The target is a Listeria fleischmannii protein annotated as "transposase and inactivated derivatives".

Target sequence: MTINKTSFEKRLCIVKEVLETKKSRNLVAKENNLSCATVRDWIDRYQTFGKNGLHPYKTKAKYSSETKQNAVEDVLYQGASQRTVMRKYKISSSAVLRAWISNYNKQKDLKKYWKRAF

Starting antibody Fv, numbered sequentially along each chain: VH: QVQLVQSGAEVKKPGSSVKVSCKASGGSLSNSQISWVRQAPGQGLEWMGWIVMSVGFINYAQKFQGRVIITADESSNTAYMELNSLKSEDTAVYYCAKFLQVRVPDEDVPYRGGFDIWGQGTMVTVSS VL: DIVLTQTPLSLPVSLGDQASISCRSSQSLLSKRGGTQLHWYLQKPGQSPKLLIYKASNRASGVPDRFSGSGSGTDFTLKISRVEAEDLGVYFCSQDLLRFPITFGAGTKLELK

Modelled complex:
Amino acid sequence: MTINKTSFEKRLCIVKEVLETKKSRNLVAKENNLSCATVRDWIDRYQTFGKNGLHPYKTKAKYSSETKQNAVEDVLYQGASQRTVMRKYKISSSAVLRAWISNYNKQKDLKKYWKRAF
Amino acid sequence: QVQLVQSGAEVKKPGSSVKVSCKASGGSLSNSQISWVRQAPGQGLEWMGWIVMSVGFINYAQKFQGRVIITADESSNTAYMELNSLKSEDTAVYYCAKFLQVRVPDEDVPYRGGFDIWGQGTMVTVSS
Amino acid sequence: DIVLTQTPLSLPVSLGDQASISCRSSQSLLSKRGGTQLHWYLQKPGQSPKLLIYKASNRASGVPDRFSGSGSGTDFTLKISRVEAEDLGVYFCSQDLLRFPITFGAGTKLELK
Repeated sequence: MTINKTSFEKRLCIVKEVLETKKSRNLVAKENNLSCATVRDWIDRYQTFGKNGLHPYKTKAKYSSETKQNAVEDVLYQGASQRTVMRKYKISSSAVLRAWISNYNKQKDLKKYWKRAF
Repeated sequence: QVQLVQSGAEVKKPGSSVKVSCKASGGSLSNSQISWVRQAPGQGLEWMGWIVMSVGFINYAQKFQGRVIITADESSNTAYMELNSLKSEDTAVYYCAKFLQVRVPDEDVPYRGGFDIWGQGTMVTVSS
Repeated sequence: DIVLTQTPLSLPVSLGDQASISCRSSQSLLSKRGGTQLHWYLQKPGQSPKLLIYKASNRASGVPDRFSGSGSGTDFTLKISRVEAEDLGVYFCSQDLLRFPITFGAGTKLELK
């Protein structure tokens, strides 16, 4: 059973209301019965991907192993913010990036005496 | 400018534990990697591990794996290093240090460029 | 682990001398994405280390231009064109190549003759 999500058109309207009318994110979230975190996430995705970041049923983005590794290393070793890295590599959500970081850490621990020439 | 201020010197018995704090002022540590580096008297520098505060990612040097616990409290802008099962050879000055982030025009992601900010050091003496 | 070998371990000088300190790495410190991951520090007695040169050749903020770094791959040099009293202390090279533990050279003590 699939839970319906707010439509693309409504998401765009909500994001533009925050960006164009100077209403606070909190007020707009309350007016639309949404969490503040949800509205913030949509604004971040819009600023990263434009309109395309607001589609609720978007096909999964595909990323090369090299892109995943570079993104993770930029956060862990270069001190980049997660938001900056998401913009640079066009990562679809913060949850995706966090999953890559978690997987990188697990892989490193399992192979602590063995470095792949990767 | 960020400054790192560490907790005071400690004298410990073998087998005990020590926990050293490193508080940042003049800026947030949230996107920073904080490393711990020690120096035995008259000796060189030895890296112990680091934490990325924003994601809680921790990396330990293999020598210290199992004895060192690195943590952070983002709300107090403070990192911690705890060393357990102390031995006399753990007598050292313990430093926290932050990487230089070099911003290049036309680059979104900074480069790291060595440790540019160091705490004042915390002397830990382990003696019976 | 990547081993850094510094020479000499002790370098006696007179003020005004040129000084040259070598750091040799057990493997290349060139990174595909990050450049050369070799840094130089000065530690004066009773003080924390201070970053002098990052990424082989870049002077850190506030470091006088009498300090210069050079080298690539595995062989690196720190030069001081005219030693001043404030330059005395122990010089360390360090590497932070991604995916490797951070390591330091044993140090070079710059001291008066």

All structures and outcomes here come from prediction rather than measurement.

Mutant 1 swaps heavy V to I at position 55, F to M at 57 and Y to F at 111, plus light R to L at 99. Heavy V55 and Y111 only graze the target, heavy F57 rests on target L76 and N105, and light R99 salt-bridges target E73. The model says these swaps weaken the interface. No reliable pose emerges, so the cause is unclear, though leucine cannot keep the salt bridge.

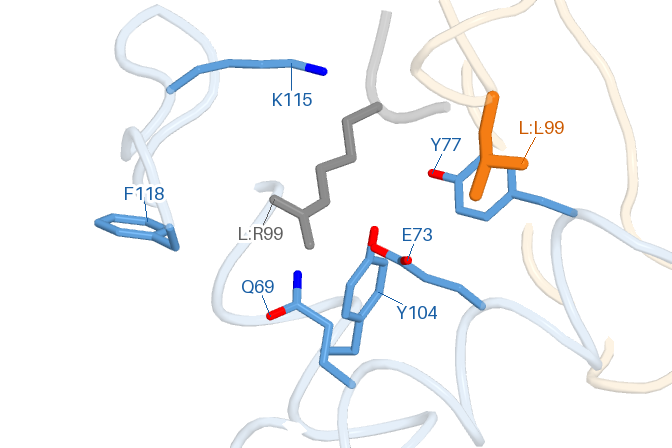
Light R to L at 99, overlaid on the earlier pose near target E73 and Y77, with the old side chain gray, the new orange and target residues blue. Only one of the repeated predictions is pictured each time, with dashes for its possible hydrogen bonds; a bond that most other predictions lack is treated as absent in the text.

Mutant 2 swaps light K to R at position 32 and R to Y at 99. Light K32 has no stable contact, while light R99 pairs with target E73. One would expect this mutant to bind more tightly, and it becomes the parent sequence. Light R32 salt-bridges target E66 and E73, hydrogen-bonds to N70 and lies against Q69. Light Y99 hydrogen-bonds to target E73 and meets Y77, Y104, W114 and F118. Tyrosine plausibly suits this mixed acidic and aromatic patch, although the swaps share the credit.

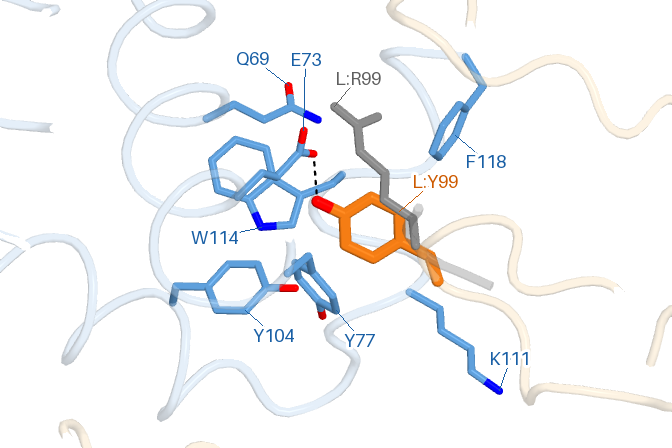
Light R to Y at 99, with target E73, Y77, Y104 and W114.

Mutant 3 swaps heavy R to I at position 112, plus light R to K at 33 and Y to N at 99. Heavy R112 contacts target Y77 and Q78, light R33 bonds to target N70, E73 and D74, and light Y99 occupies the aromatic patch. This one is dropped, with far worse predicted binding. The model finds no dependable pose; losing the tyrosine ring is one possible cause.

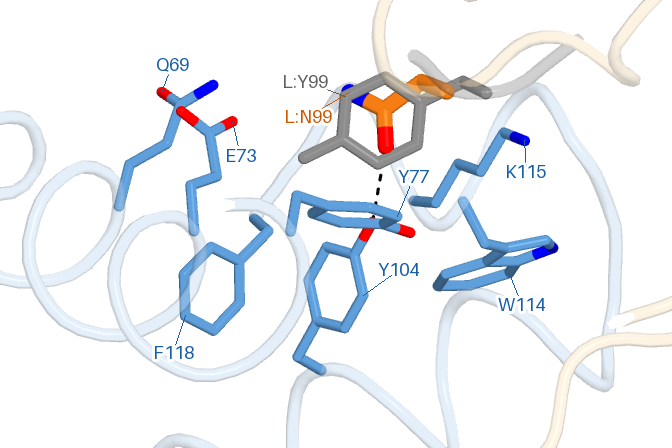
Light Y to N at 99, with target E73, Y104 and W114.

Mutant 4 swaps heavy R to S at position 112. The arginine leans on target Y77, and its backbone hydrogen-bonds to Q78. Predicted binding stays about level, and the parent sequence stands. The pose shifts, serine just brushes target Q78, and heavy Q101 and V109 lose contacts while heavy V55 gains target Q82. The long cationic side chain appears dispensable.

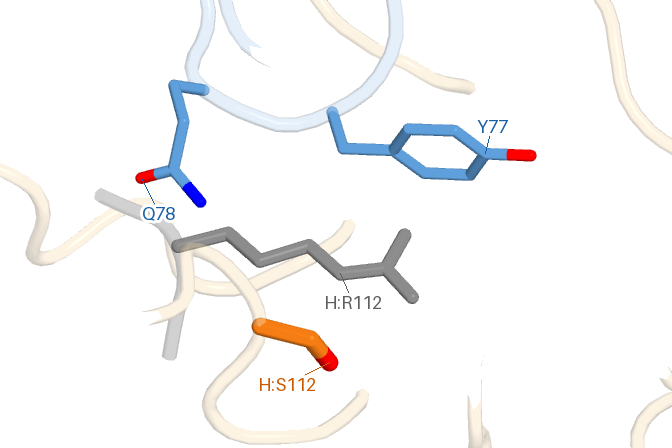
Heavy R to S at 112, with target Y77 and Q78.

Mutant 5 swaps heavy F to T at position 57 and light R to K at 32. Heavy F57 lies against target L76, Y104 and N105; light R32 engages target E66, Q69, N70 and E73. The model says the interface is about as good as before, so neither swap is kept. Heavy T57 adds a hydrogen bond to target N105, but light K32 loses the arginine's whole network. A gain and a loss may cancel.

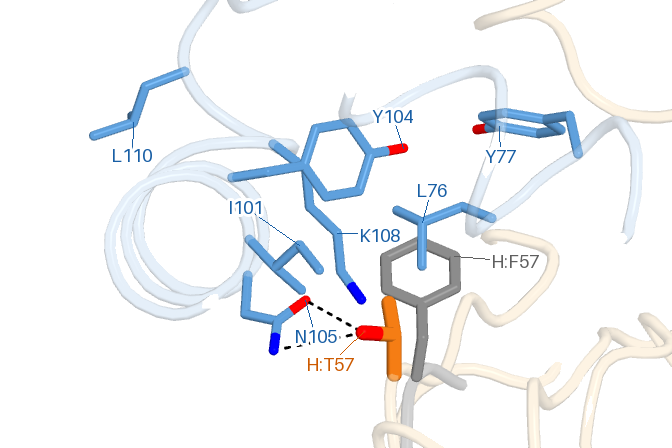
Heavy F to T at 57, with target L76, Y104 and N105.

Mutant 6 swaps only heavy F to T at position 57, replacing the ring beside target L76, Y104 and N105. One would expect tighter binding, and this becomes the parent sequence. Threonine still touches target L76 and hydrogen-bonds to N105, which apparently outweighs light Y99 losing its packing with target Y77 and F118. Comparison with mutant 5 also favors arginine over lysine at light 32, probably because guanidinium can bond to several partners at once.

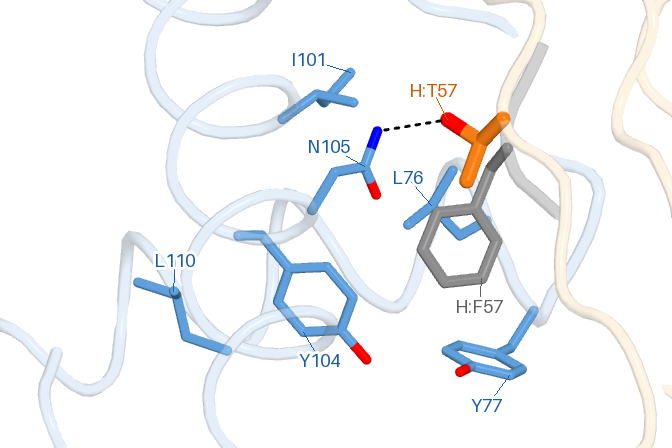
Heavy F to T at 57, beside target L76, I101 and N105.

Mutant 7 swaps heavy Q to A at position 33, plus light Y to S at 99 and F to I at 100. Heavy Q33 hydrogen-bonds to the target L76 backbone, light Y99 contacts target Q69, E73, Y104 and W114, and light F100 touches target Y113. The mutant is discarded: predicted binding is far worse. None of the replacements holds a steady contact, suggesting that smaller side chains cannot span these gaps.

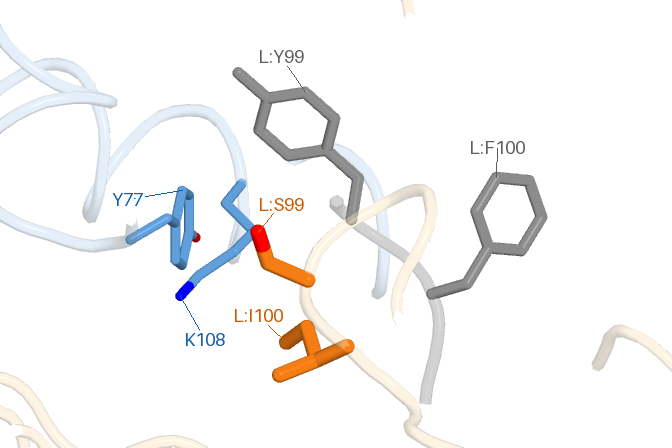
Light Y to S at 99 and F to I at 100, with the old binder overlaid on the new pose near target Y77 and K108.

Mutant 8 swaps heavy T to P at position 57, where threonine touches target L76 and hydrogen-bonds to N105. Predicted binding drops sharply. Proline only skims target K108, and although neighboring heavy residues pick up target L76, the N105 bond is gone. Proline lacks a hydroxyl and may also distort the loop.

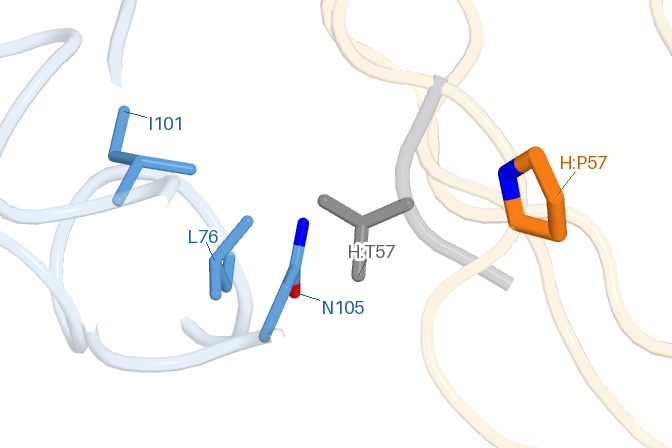
Heavy T to P at 57, with target L76, I101 and N105.

Mutant 9 swaps heavy V to P at position 52 and light P to A at 101. These residues rest on target L76 and Y113, respectively. The model says the pair greatly weakens the interface. With no trustworthy pose, contacts cannot explain this, though adding or removing proline could reshape either loop.

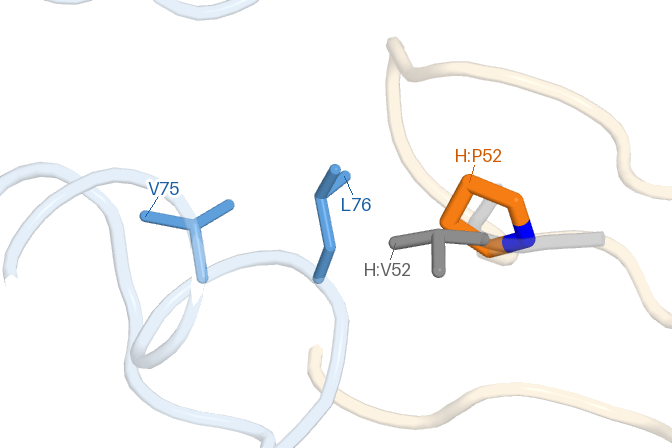
Heavy V to P at 52, overlaid on the earlier pose near target V75 and L76.

Mutant 10 swaps heavy F to I at position 99, Y to H at 111 and R to A at 112, plus light L to P at 98. Heavy F99 has no stable contact, heavy Y111 grazes target Q78, heavy R112 meets target Y77 and Q78, and light L98 touches target E73 and Y77. One would expect tighter binding, and all four enter the parent sequence. Heavy A112 keeps the backbone bond and nestles against target Q78, heavy I99 and H111 make only glancing contact, and light P98 stays on target Y77. Light Y99 gains a backbone bond to that same tyrosine, while light R32 loses target E66. Less bulk may allow a closer fit, but no swap is isolated.

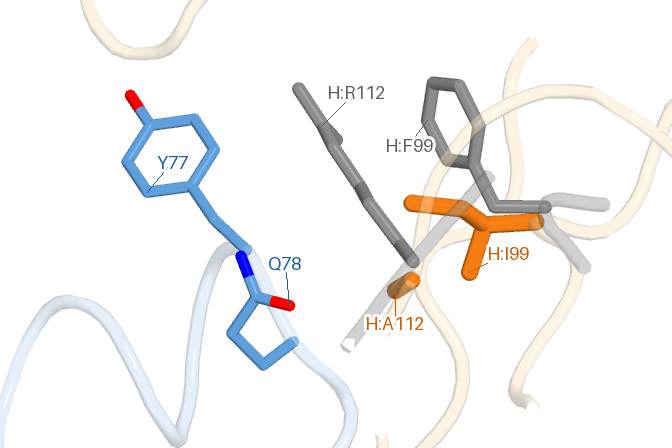
Heavy R to A at 112 and F to I at 99, with target Y77 and Q78.

Mutant 11 swaps heavy M to P at position 53, I to T at 58 and E to D at 107. Only heavy I58 has a steady contact, a backbone hydrogen bond to target K108. This is a keeper, predicted to bind better, and becomes the parent sequence. Heavy T58 retains that bond, heavy P53 stays out of contact, and heavy D107 salt-bridges target K88. Heavy Q101 also gains a bond to the target Q78 backbone. The shorter acid may place its charge better, though the other swaps could contribute.

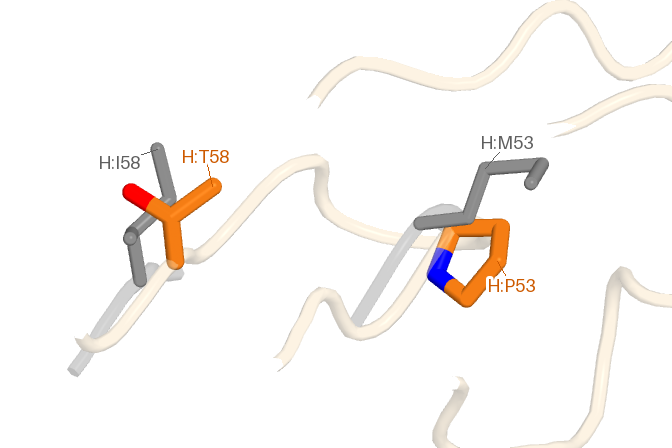
Heavy I to T at 58 and M to P at 53, with no target residue near enough to draw.

Mutant 12 swaps heavy V to K at position 55, where valine sits against target V75 and Q82. Predicted binding falls steeply, and no credible pose remains. A long, charged side chain probably fits poorly in this partly hydrophobic spot.

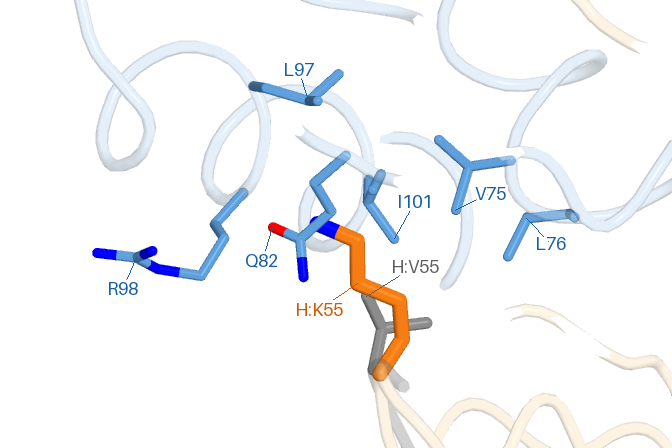
Heavy V to K at 55, overlaid on the earlier pose near target V75, Q82 and I101.

Mutant 13 swaps heavy N to K at position 31 and Q to L at 33, plus light R to W at 33. Heavy N31 touches target S81, heavy Q33 bonds to the target L76 backbone, and light R33 bonds to target N70, D74 and Y89. The model says the interface is much weaker. In a shifted pose, heavy K31 grazes target G79, heavy L33 meets target Q78 and G79, and light W33 lies on target E73, Y77 and Q78 while hydrogen-bonding to D74. This packing seemingly cannot replace the lost salt bridge and backbone bonds.

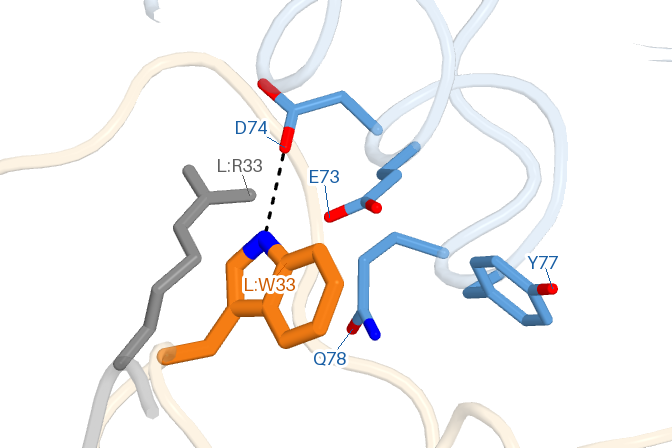
Light R to W at 33, with the old binder overlaid on the new pose near target E73, D74 and Y77.

Mutant 14 swaps heavy S to Q at position 32 and I to R at 99. The serine grazes target G79, and the isoleucine skims Y77 through G79. One would expect about equally tight binding, so the parent sequence stays. Heavy Q32 has no stable contact, while heavy R99 hydrogen-bonds to the target Y77 backbone. That bond may only repay the cost of taking arginine out of water.

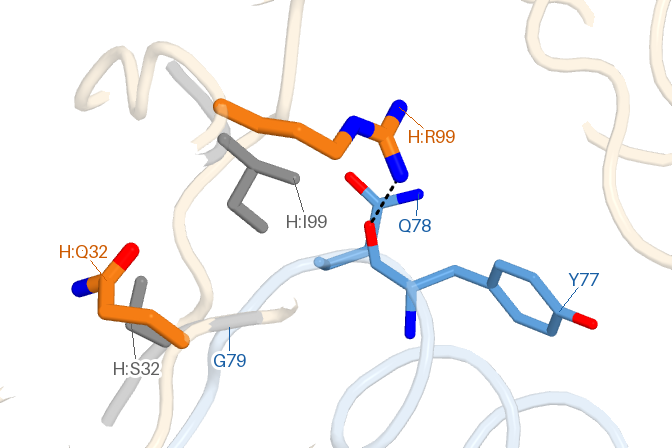
Heavy I to R at 99 and S to Q at 32, with target Y77, Q78 and G79.

Mutant 15 swaps heavy V to Y at position 109 and light R to Y at 33. Heavy V109 fits against target D74, Q78 and A80; light R33 bonds to target N70, D74 and Y89. This one is set aside, predicted to bind far worse. Heavy Y109 reaches target A80, T84, V85 and K88, while light Y33 moves to target E73 and Q78. The salt bridges to target D74 and K88 both vanish, a likely cost of the two bulky, neutral rings.

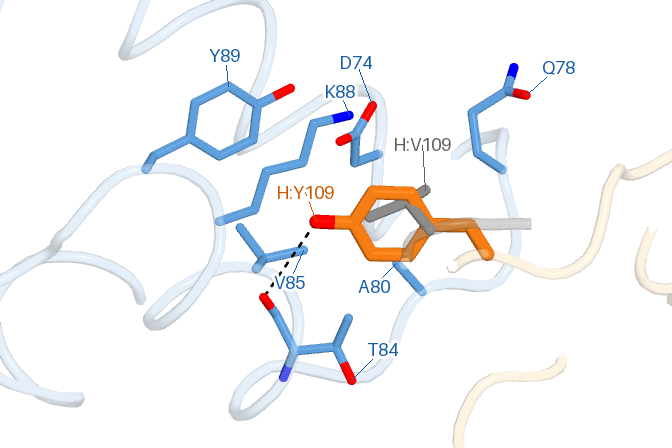
Heavy V to Y at 109, with target D74, A80, V85 and K88.

Mutant 16 swaps heavy V to I at position 55, plus light R to S at 32 and Y to F at 99. Heavy V55 touches target V75 and Q82, light R32 engages target Q69, N70 and E73, and light Y99 bonds to target Q69, E73 and Y77. Predicted binding drops. Heavy I55 trades target V75 for I101, light S32 loses contact, and light F99 keeps aromatic packing without the hydrogen bonds. The missing polar contacts are the likely cause.

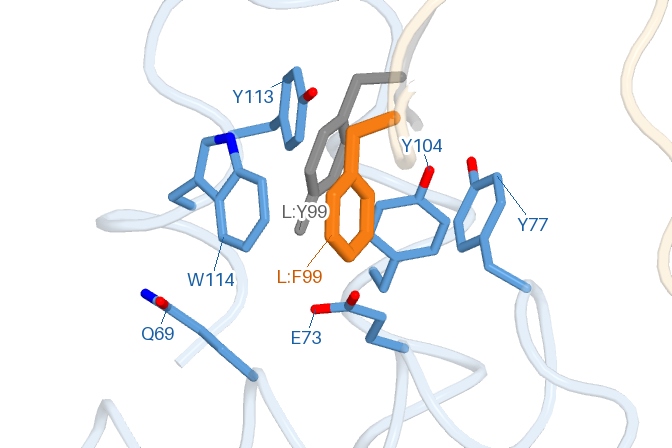
Light Y to F at 99, with target Q69, E73, Y104 and W114.

The best design is mutant 11, which also carries the swaps of mutants 2, 6 and 10. Its modelled interface is confident and far better than the starting one.

Final sequence: VH: QVQLVQSGAEVKKPGSSVKVSCKASGGSLSNSQISWVRQAPGQGLEWMGWIVPSVGTTNYAQKFQGRVIITADESSNTAYMELNSLKSEDTAVYYCAKILQVRVPDDDVPHAGGFDIWGQGTMVTVSS VL: DIVLTQTPLSLPVSLGDQASISCRSSQSLLSRRGGTQLHWYLQKPGQSPKLLIYKASNRASGVPDRFSGSGSGTDFTLKISRVEAEDLGVYFCSQDLPYFPITFGAGTKLELK

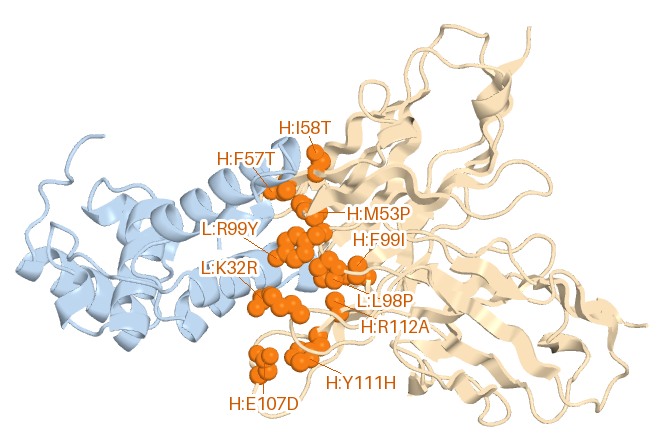
The final complex, with the target pale blue, the binder pale orange and side chains changed from the start as orange spheres.

The predictions favor arginines at light 32 and 33 facing target N70, E73 and D74, and tyrosine at light 99, with hydrogen bonds to target Q69 and E73 and its ring against Y104 and W114. They favor threonine at heavy 57 for target L76 and N105, and compact valines at heavy 52, 55 and 109. Heavy Q33 and Q101 bond to the target backbone between L76 and G79, heavy D107 pairs with target K88, and a small residue suffices at heavy 112.

The clearest things to avoid, each isolated by a comparison, are lysine at heavy 55 or light 32 and proline at heavy 57. Aromatics at light 33 or heavy 109, proline at heavy 52, and replacing heavy Q33 or light Y99 also fare poorly in the model, but were seen only alongside other swaps.